# Side-chain replacements in a minibinder against Suppressor of IKBKE 1

Target, Suppressor of IKBKE 1 from Toxocara canis (possibly one domain): LEDLRREVRELSCELQDAKDLLFSERSLRESTLSAEALAVIELSDQITMYCAQISQIRALLNDVSTLKRYQIEKIKHI

Starting binder, 89 residues: SSLAALREELALLDGLESAILDGVPLLLRAGASPAERREFGDALRPYMQRVTEIFQAAMGGERSPEQVEEVRSIIRQVKATAEDIADRN

The site is a helical stretch of the target from Ala35 to Ile72, where hydrophobic side chains lie among polar ones such as Gln46 and Arg58. Two binder helices rest against it. Every structure and binding effect here is predicted by computation, not measured.

Replacements are always in the binder. Each round is compared with the baseline, the best design so far.

## Round 1

The replacements are p.Leu10Met + p.Leu44Ile + p.Phe55Met. Leu10 sits against target Arg58 and Leu61, Leu44 against Tyr50, and Phe55 against Ile57 and Leu61.

Together they are expected to raise affinity, and the variant becomes the baseline. Met10 and Ile44 keep the old partners. Met55 retains only target Ile57, but binder Glu9 and Met59 now reach Leu61. Flexible methionines may let neighbours settle closer, though no replacement is tested alone.

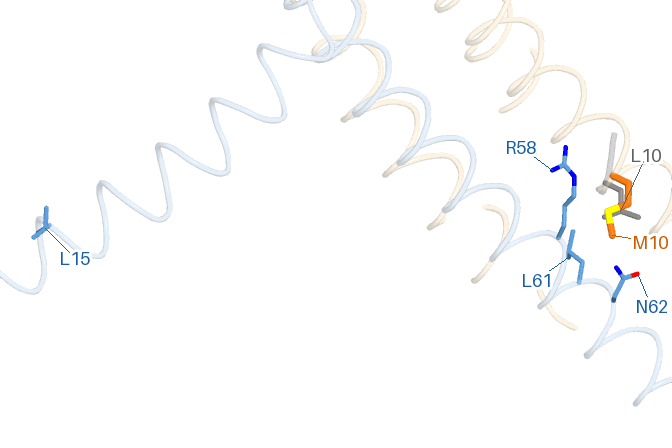
Replacement p.Leu10Met (old side chain gray, new orange) near target Arg58, Leu61 and Asn62 (blue). Dashes in these pictures mark polar contacts in a single prediction; the text goes by what most predictions agree on, which may be fewer bonds.

## Round 2

In p.Pro34Val + p.Ile44Tyr + p.Met59Trp, the outgoing residues touch, respectively, target Ala39, Tyr50 and a patch of Leu60, Leu61 and Val64.

This variant is predicted to bind worse. Val34 and Tyr44 keep their partners, but Trp59 loses target Leu61, as do binder Leu6 and Glu9. The bulkier rings may shift the helices.

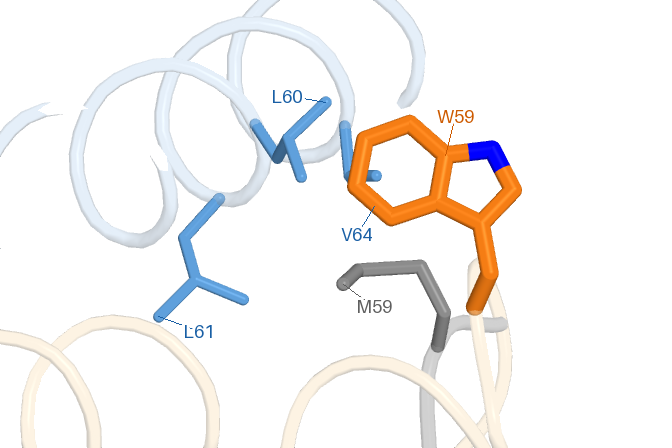
Replacement p.Met59Trp near target Leu60, Leu61 and Val64, with the old binder overlaid on the new pose.

## Round 3

Next comes p.Leu16Val + p.Leu21Met + p.Met59Ala. Leu16 contacts target Ile54, Leu21 contacts Cys51, and Met59 covers Leu60, Leu61 and Val64.

The prediction is much weaker binding than the baseline's. Met21 still meets target Cys51, but Val16 only grazes Ile54 and Ala59 keeps just Leu60. Thinner hydrophobic packing, perhaps especially over Ile54, is a plausible cause.

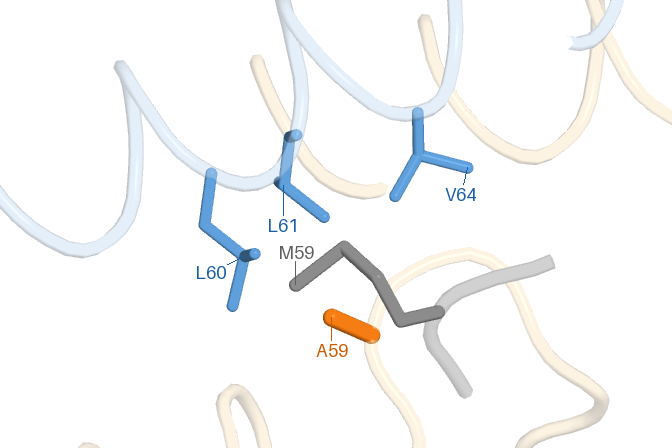
Replacement p.Met59Ala near target Leu60, Leu61 and Val64.

## Round 4

This round makes p.Glu9Tyr + p.Gly41Asn + p.Thr52Leu. Glu9 leans on target Leu61, the Gly41 backbone hydrogen-bonds to Tyr50, and Thr52 skims Ile57.

With these, predicted binding weakens sharply, and no reliable pose emerges. One possibility is that a side chain at binder position 41 obstructs the close approach to target Tyr50.

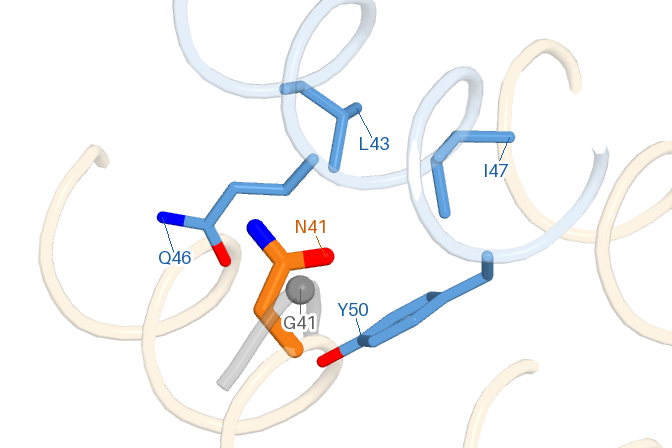
Replacement p.Gly41Asn near target Leu43, Gln46, Ile47 and Tyr50.

## Round 5

The pair is p.Met10Tyr + p.Glu17Gln. Met10 lies on target Arg58 and Leu61, while Glu17 touches Ile54 and forms a salt bridge with Arg58.

Due to these replacements, the modelled interaction is undermined. Tyr10 adds a hydrogen bond to target Asn62, while Gln17 reduces the salt bridge to a hydrogen bond. The lost charge may outweigh the gain.

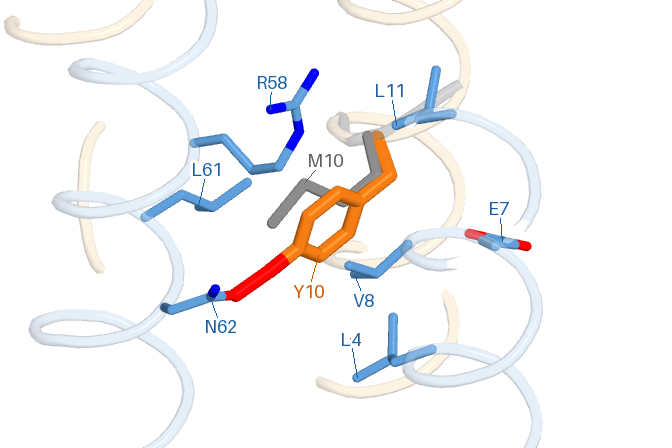
Replacement p.Met10Tyr near target Arg58, Leu61 and Asn62, with the old binder overlaid on the new pose.

## Round 6

In p.Asp14Glu + p.Asp42Ser, Asp14 starts with a salt bridge to target Arg58, and Asp42 with a hydrogen bond to Gln46.

Here is what the pair does: it lowers predicted affinity. Glu14 rests on target Arg58 without the salt bridge, and Ser42 hardly reaches Gln46. Both polar links seem to depend on side-chain length.

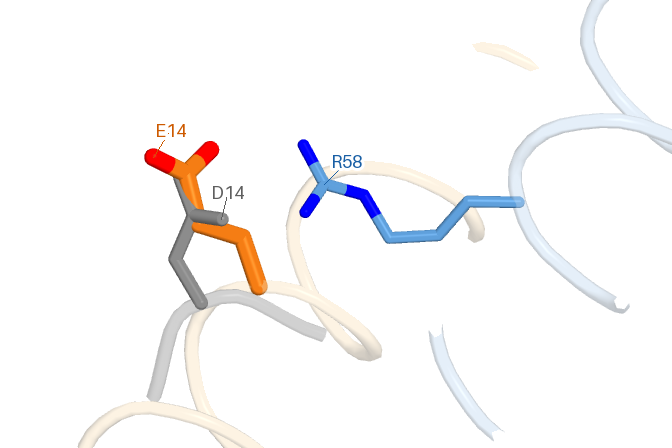
Replacement p.Asp14Glu beside target Arg58.

## Round 7

The replacements are p.Val24Glu + p.Arg37Gly + p.Met55Asn, at positions touching target Ile47, Val40 and Ile57, respectively.

They are expected to lower affinity greatly, and the binder cannot be placed with confidence. All three partners are hydrophobic, so polar groups or a missing side chain probably serve them poorly. Glycine may also loosen the binder's helix.

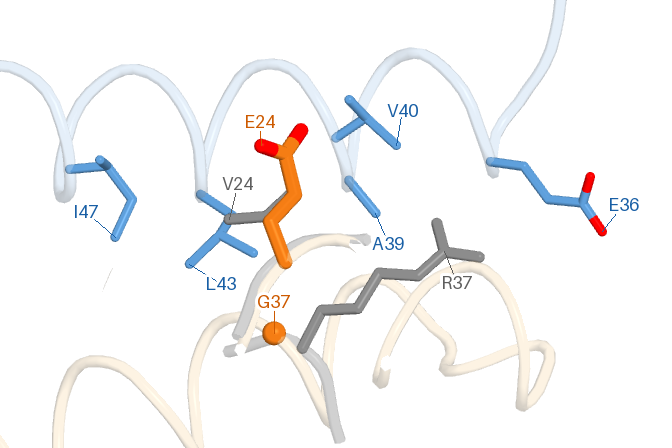
Replacements p.Arg37Gly + p.Val24Glu near target Val40, Leu43 and Ile47, with the variant overlaid on the earlier pose.

## Round 8

This round makes p.Arg37Lys + p.Met59Leu. Arg37 contacts target Val40, and Met59 contacts Leu60, Leu61 and Val64.

The variant is predicted to bind better and becomes the baseline. Lys37 spreads across target Ala39, Val40 and Leu43. Leu59 keeps only Leu60, while binder Leu6 moves from Leu61 to Val64 and Lys68. Lysine's slender hydrocarbon stem may suit its patch, though either replacement could be responsible.

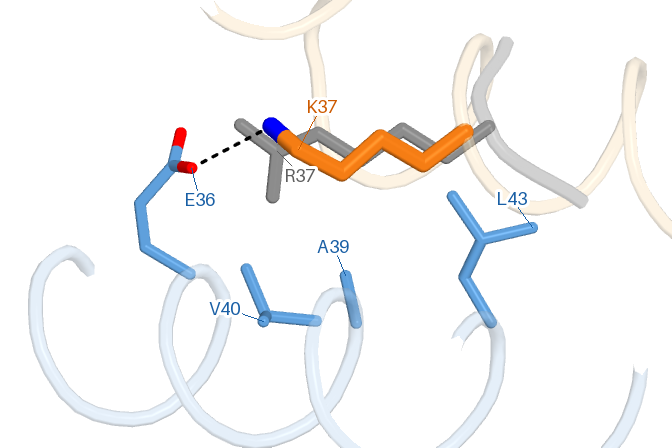
Replacement p.Arg37Lys near target Ala39, Val40 and Leu43.

## Round 9

Next is p.Asp42Glu + p.Leu59Glu + p.Gly60Asp. Asp42 hydrogen-bonds to target Gln46, Leu59 touches Leu60, and the Gly60 backbone hydrogen-bonds to Lys68.

Predicted binding is essentially unchanged, so the baseline stays. Glu42 preserves its bond, Glu59 has no lasting contact, and Asp60 only brushes target Lys68. This end of the binder's second helix appears tolerant, which points toward p.Leu16Val or p.Leu21Met as the problem in round 3.

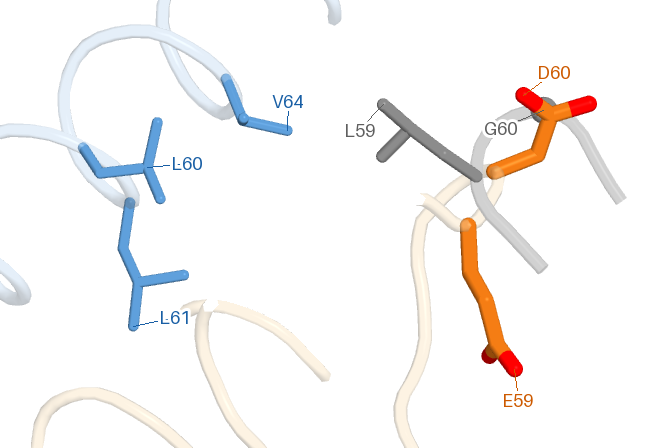
Replacements p.Leu59Glu + p.Gly60Asp near target Leu60, Leu61 and Val64.

## Round 10

In p.Leu3Gly + p.Leu13Glu + p.Ile20Val, Leu3 starts against target Arg69, Leu13 against Ile54, Ile57 and Arg58, and Ile20 against Ile47.

With these, computed binding weakens severely, leaving no dependable pose. Burying Glu13's charge between target isoleucines is a likely cost, and the other replacements also remove hydrophobic surface.

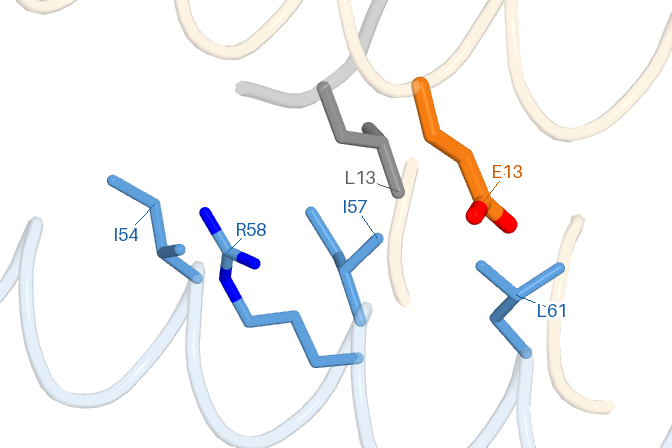
Replacement p.Leu13Glu near target Ile54, Ile57, Arg58 and Leu61.

## Round 11

The set is p.Asp14Phe + p.Leu16Phe + p.Ala32Lys. Asp14 pairs with target Arg58 and Leu16 meets Ile54, while Ala32, in a binder loop, has no consistent partner.

Due to these, the predicted interaction is badly undermined, and the pose becomes uncertain. Phe14 cannot form a salt bridge, and Phe16 may crowd target Ile54.

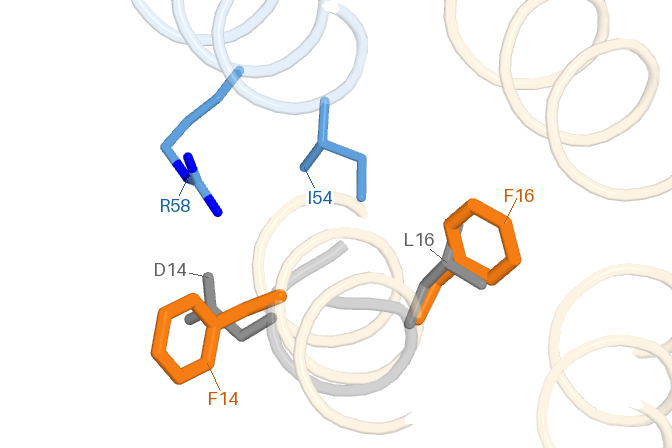
Replacements p.Asp14Phe + p.Leu16Phe near target Ile54 and Arg58, with the variant overlaid on the earlier pose.

## Round 12

The pair is p.Leu6Thr + p.Phe40Tyr. Leu6 contacts target Val64, Ser65 and Lys68, while Phe40 lightly touches Leu43 and Ile47.

Here is what they do: they leave predicted affinity about level, and neither is kept. Thr6 merely grazes target Ser65, and Tyr40 stays in light contact. New packing of binder Glu9 on Leu61 and Glu17 on Cys51 may compensate.

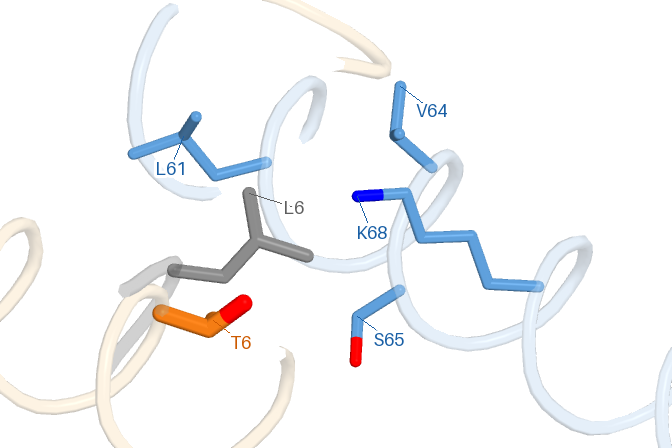
Replacement p.Leu6Thr near target Leu61, Val64, Ser65 and Lys68.

## Round 13

This round makes p.Met10Tyr + p.Gly41Tyr + p.Gly60Glu. Met10 lies on target Arg58, Leu61 and Asn62. The Gly41 and Gly60 backbones hydrogen-bond to Tyr50 and Lys68, respectively.

The set is expected to lower affinity steeply, and it yields no trustworthy pose. As in round 4, binder position 41 gains a side chain, strengthening the suspicion that target Tyr50 leaves no room there.

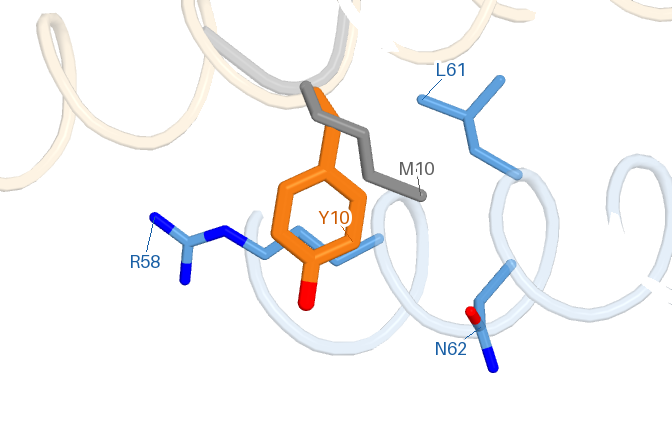
Replacement p.Met10Tyr near target Arg58, Leu61 and Asn62.

## Round 14

In p.Met10Tyr + p.Asp42Glu, Met10 again starts on target Arg58, Leu61 and Asn62, and Asp42 is bonded to Gln46.

The variant is predicted to bind about equally, and the baseline stands. Tyr10 hydrogen-bonds to target Asn62, including its backbone, and Glu42 holds Gln46. Tyrosine thus seems tolerated, suggesting that its companion replacements caused the losses in rounds 5 and 13.

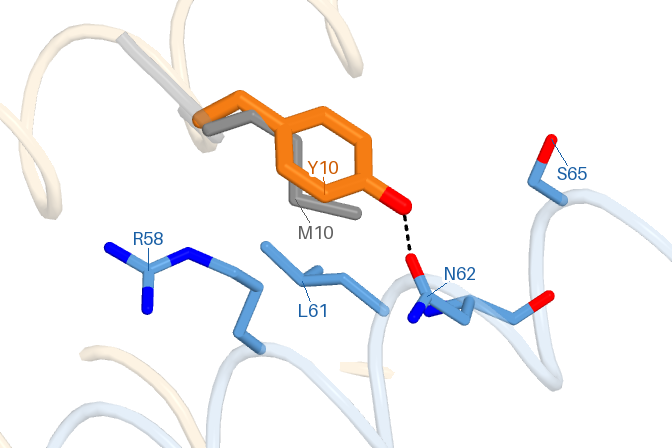
Replacement p.Met10Tyr near target Arg58, Leu61, Asn62 and Ser65.

## Round 15

Next is p.Leu3Ile + p.Gln56Leu. Leu3 rests on target Arg69, and Gln56 skims Leu60.

Predicted binding is much the same, so the baseline is retained. Ile3 loses stable contact and Leu56 still only skims target Leu60. Binder Leu6 trades Val64 and Ser65 for Leu61, so packing seems redistributed rather than improved.

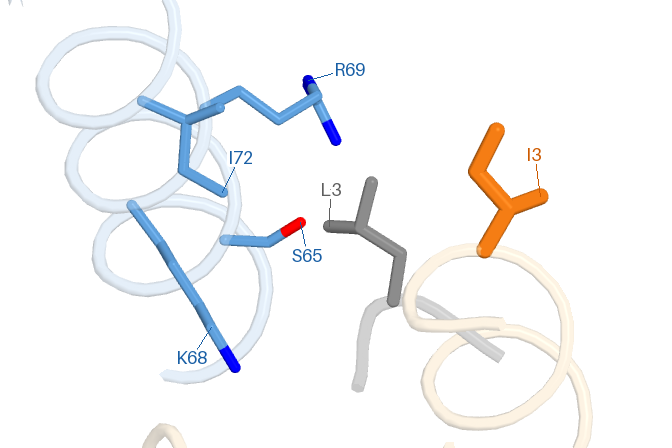
Replacement p.Leu3Ile near target Ser65, Lys68, Arg69 and Ile72.

## Round 16

The replacements are p.Phe40Tyr + p.Ile44Leu + p.Thr52Ile. Phe40 brushes target Leu43 and Ile47, Ile44 lies on Tyr50, and Thr52 grazes Ile57.

With these, predicted binding improves, giving a new baseline. Tyr40 settles on target Leu43, the restored Leu44 keeps Tyr50, and Ile52 packs against Gln53 and Ile57. Fuller hydrophobic coverage may outweigh the loss of binder Glu17's salt bridge, though the replacements cannot be credited separately.

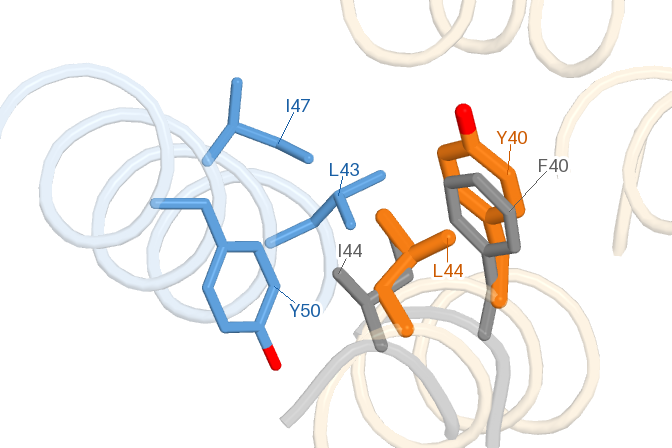
Replacements p.Ile44Leu + p.Phe40Tyr near target Leu43, Ile47 and Tyr50.

## The resulting design

The best design overall comes from round 16: SSLAALREEMALLDGLESAILDGVPLLLRAGASPAEKREYGDALRPYMQRVIEIMQAALGGERSPEQVEEVRSIIRQVKATAEDIADRN

It carries p.Leu10Met + p.Arg37Lys + p.Phe40Tyr + p.Thr52Ile + p.Phe55Met + p.Met59Leu. It is predicted to bind far better than the starting binder, with a confidently modelled interface.

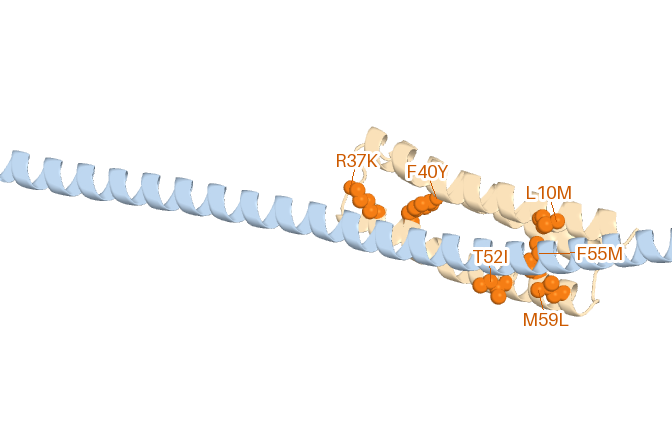
The whole final complex, with the target pale blue, the binder pale orange and side chains differing from the start as orange spheres.

## What this target wants

The predictions favor mid-sized hydrophobic side chains along the target's helical face. Binder Leu13, Leu16 and Met48 cover target Ile54, while Ile52 and Met55 meet Ile57. Binder Ile20 contacts Ile47, Leu44 contacts Tyr50, and Met10 reaches Leu61. Binder Lys37 and Tyr40 extend the packing to target Leu43.

They also favor aspartate at binder position 14 for target Arg58, aspartate or glutamate at 42 for Gln46, and glycine at 41 beside Tyr50. Binder positions 3, 6, 59 and 60 appear more forgiving.

Judging from combined replacements, the predictions argue against adding a side chain at binder position 41, resizing Leu16, neutralizing Asp14 or Glu17, and placing polar groups at 13, 24 or 55, where they face the target's isoleucines.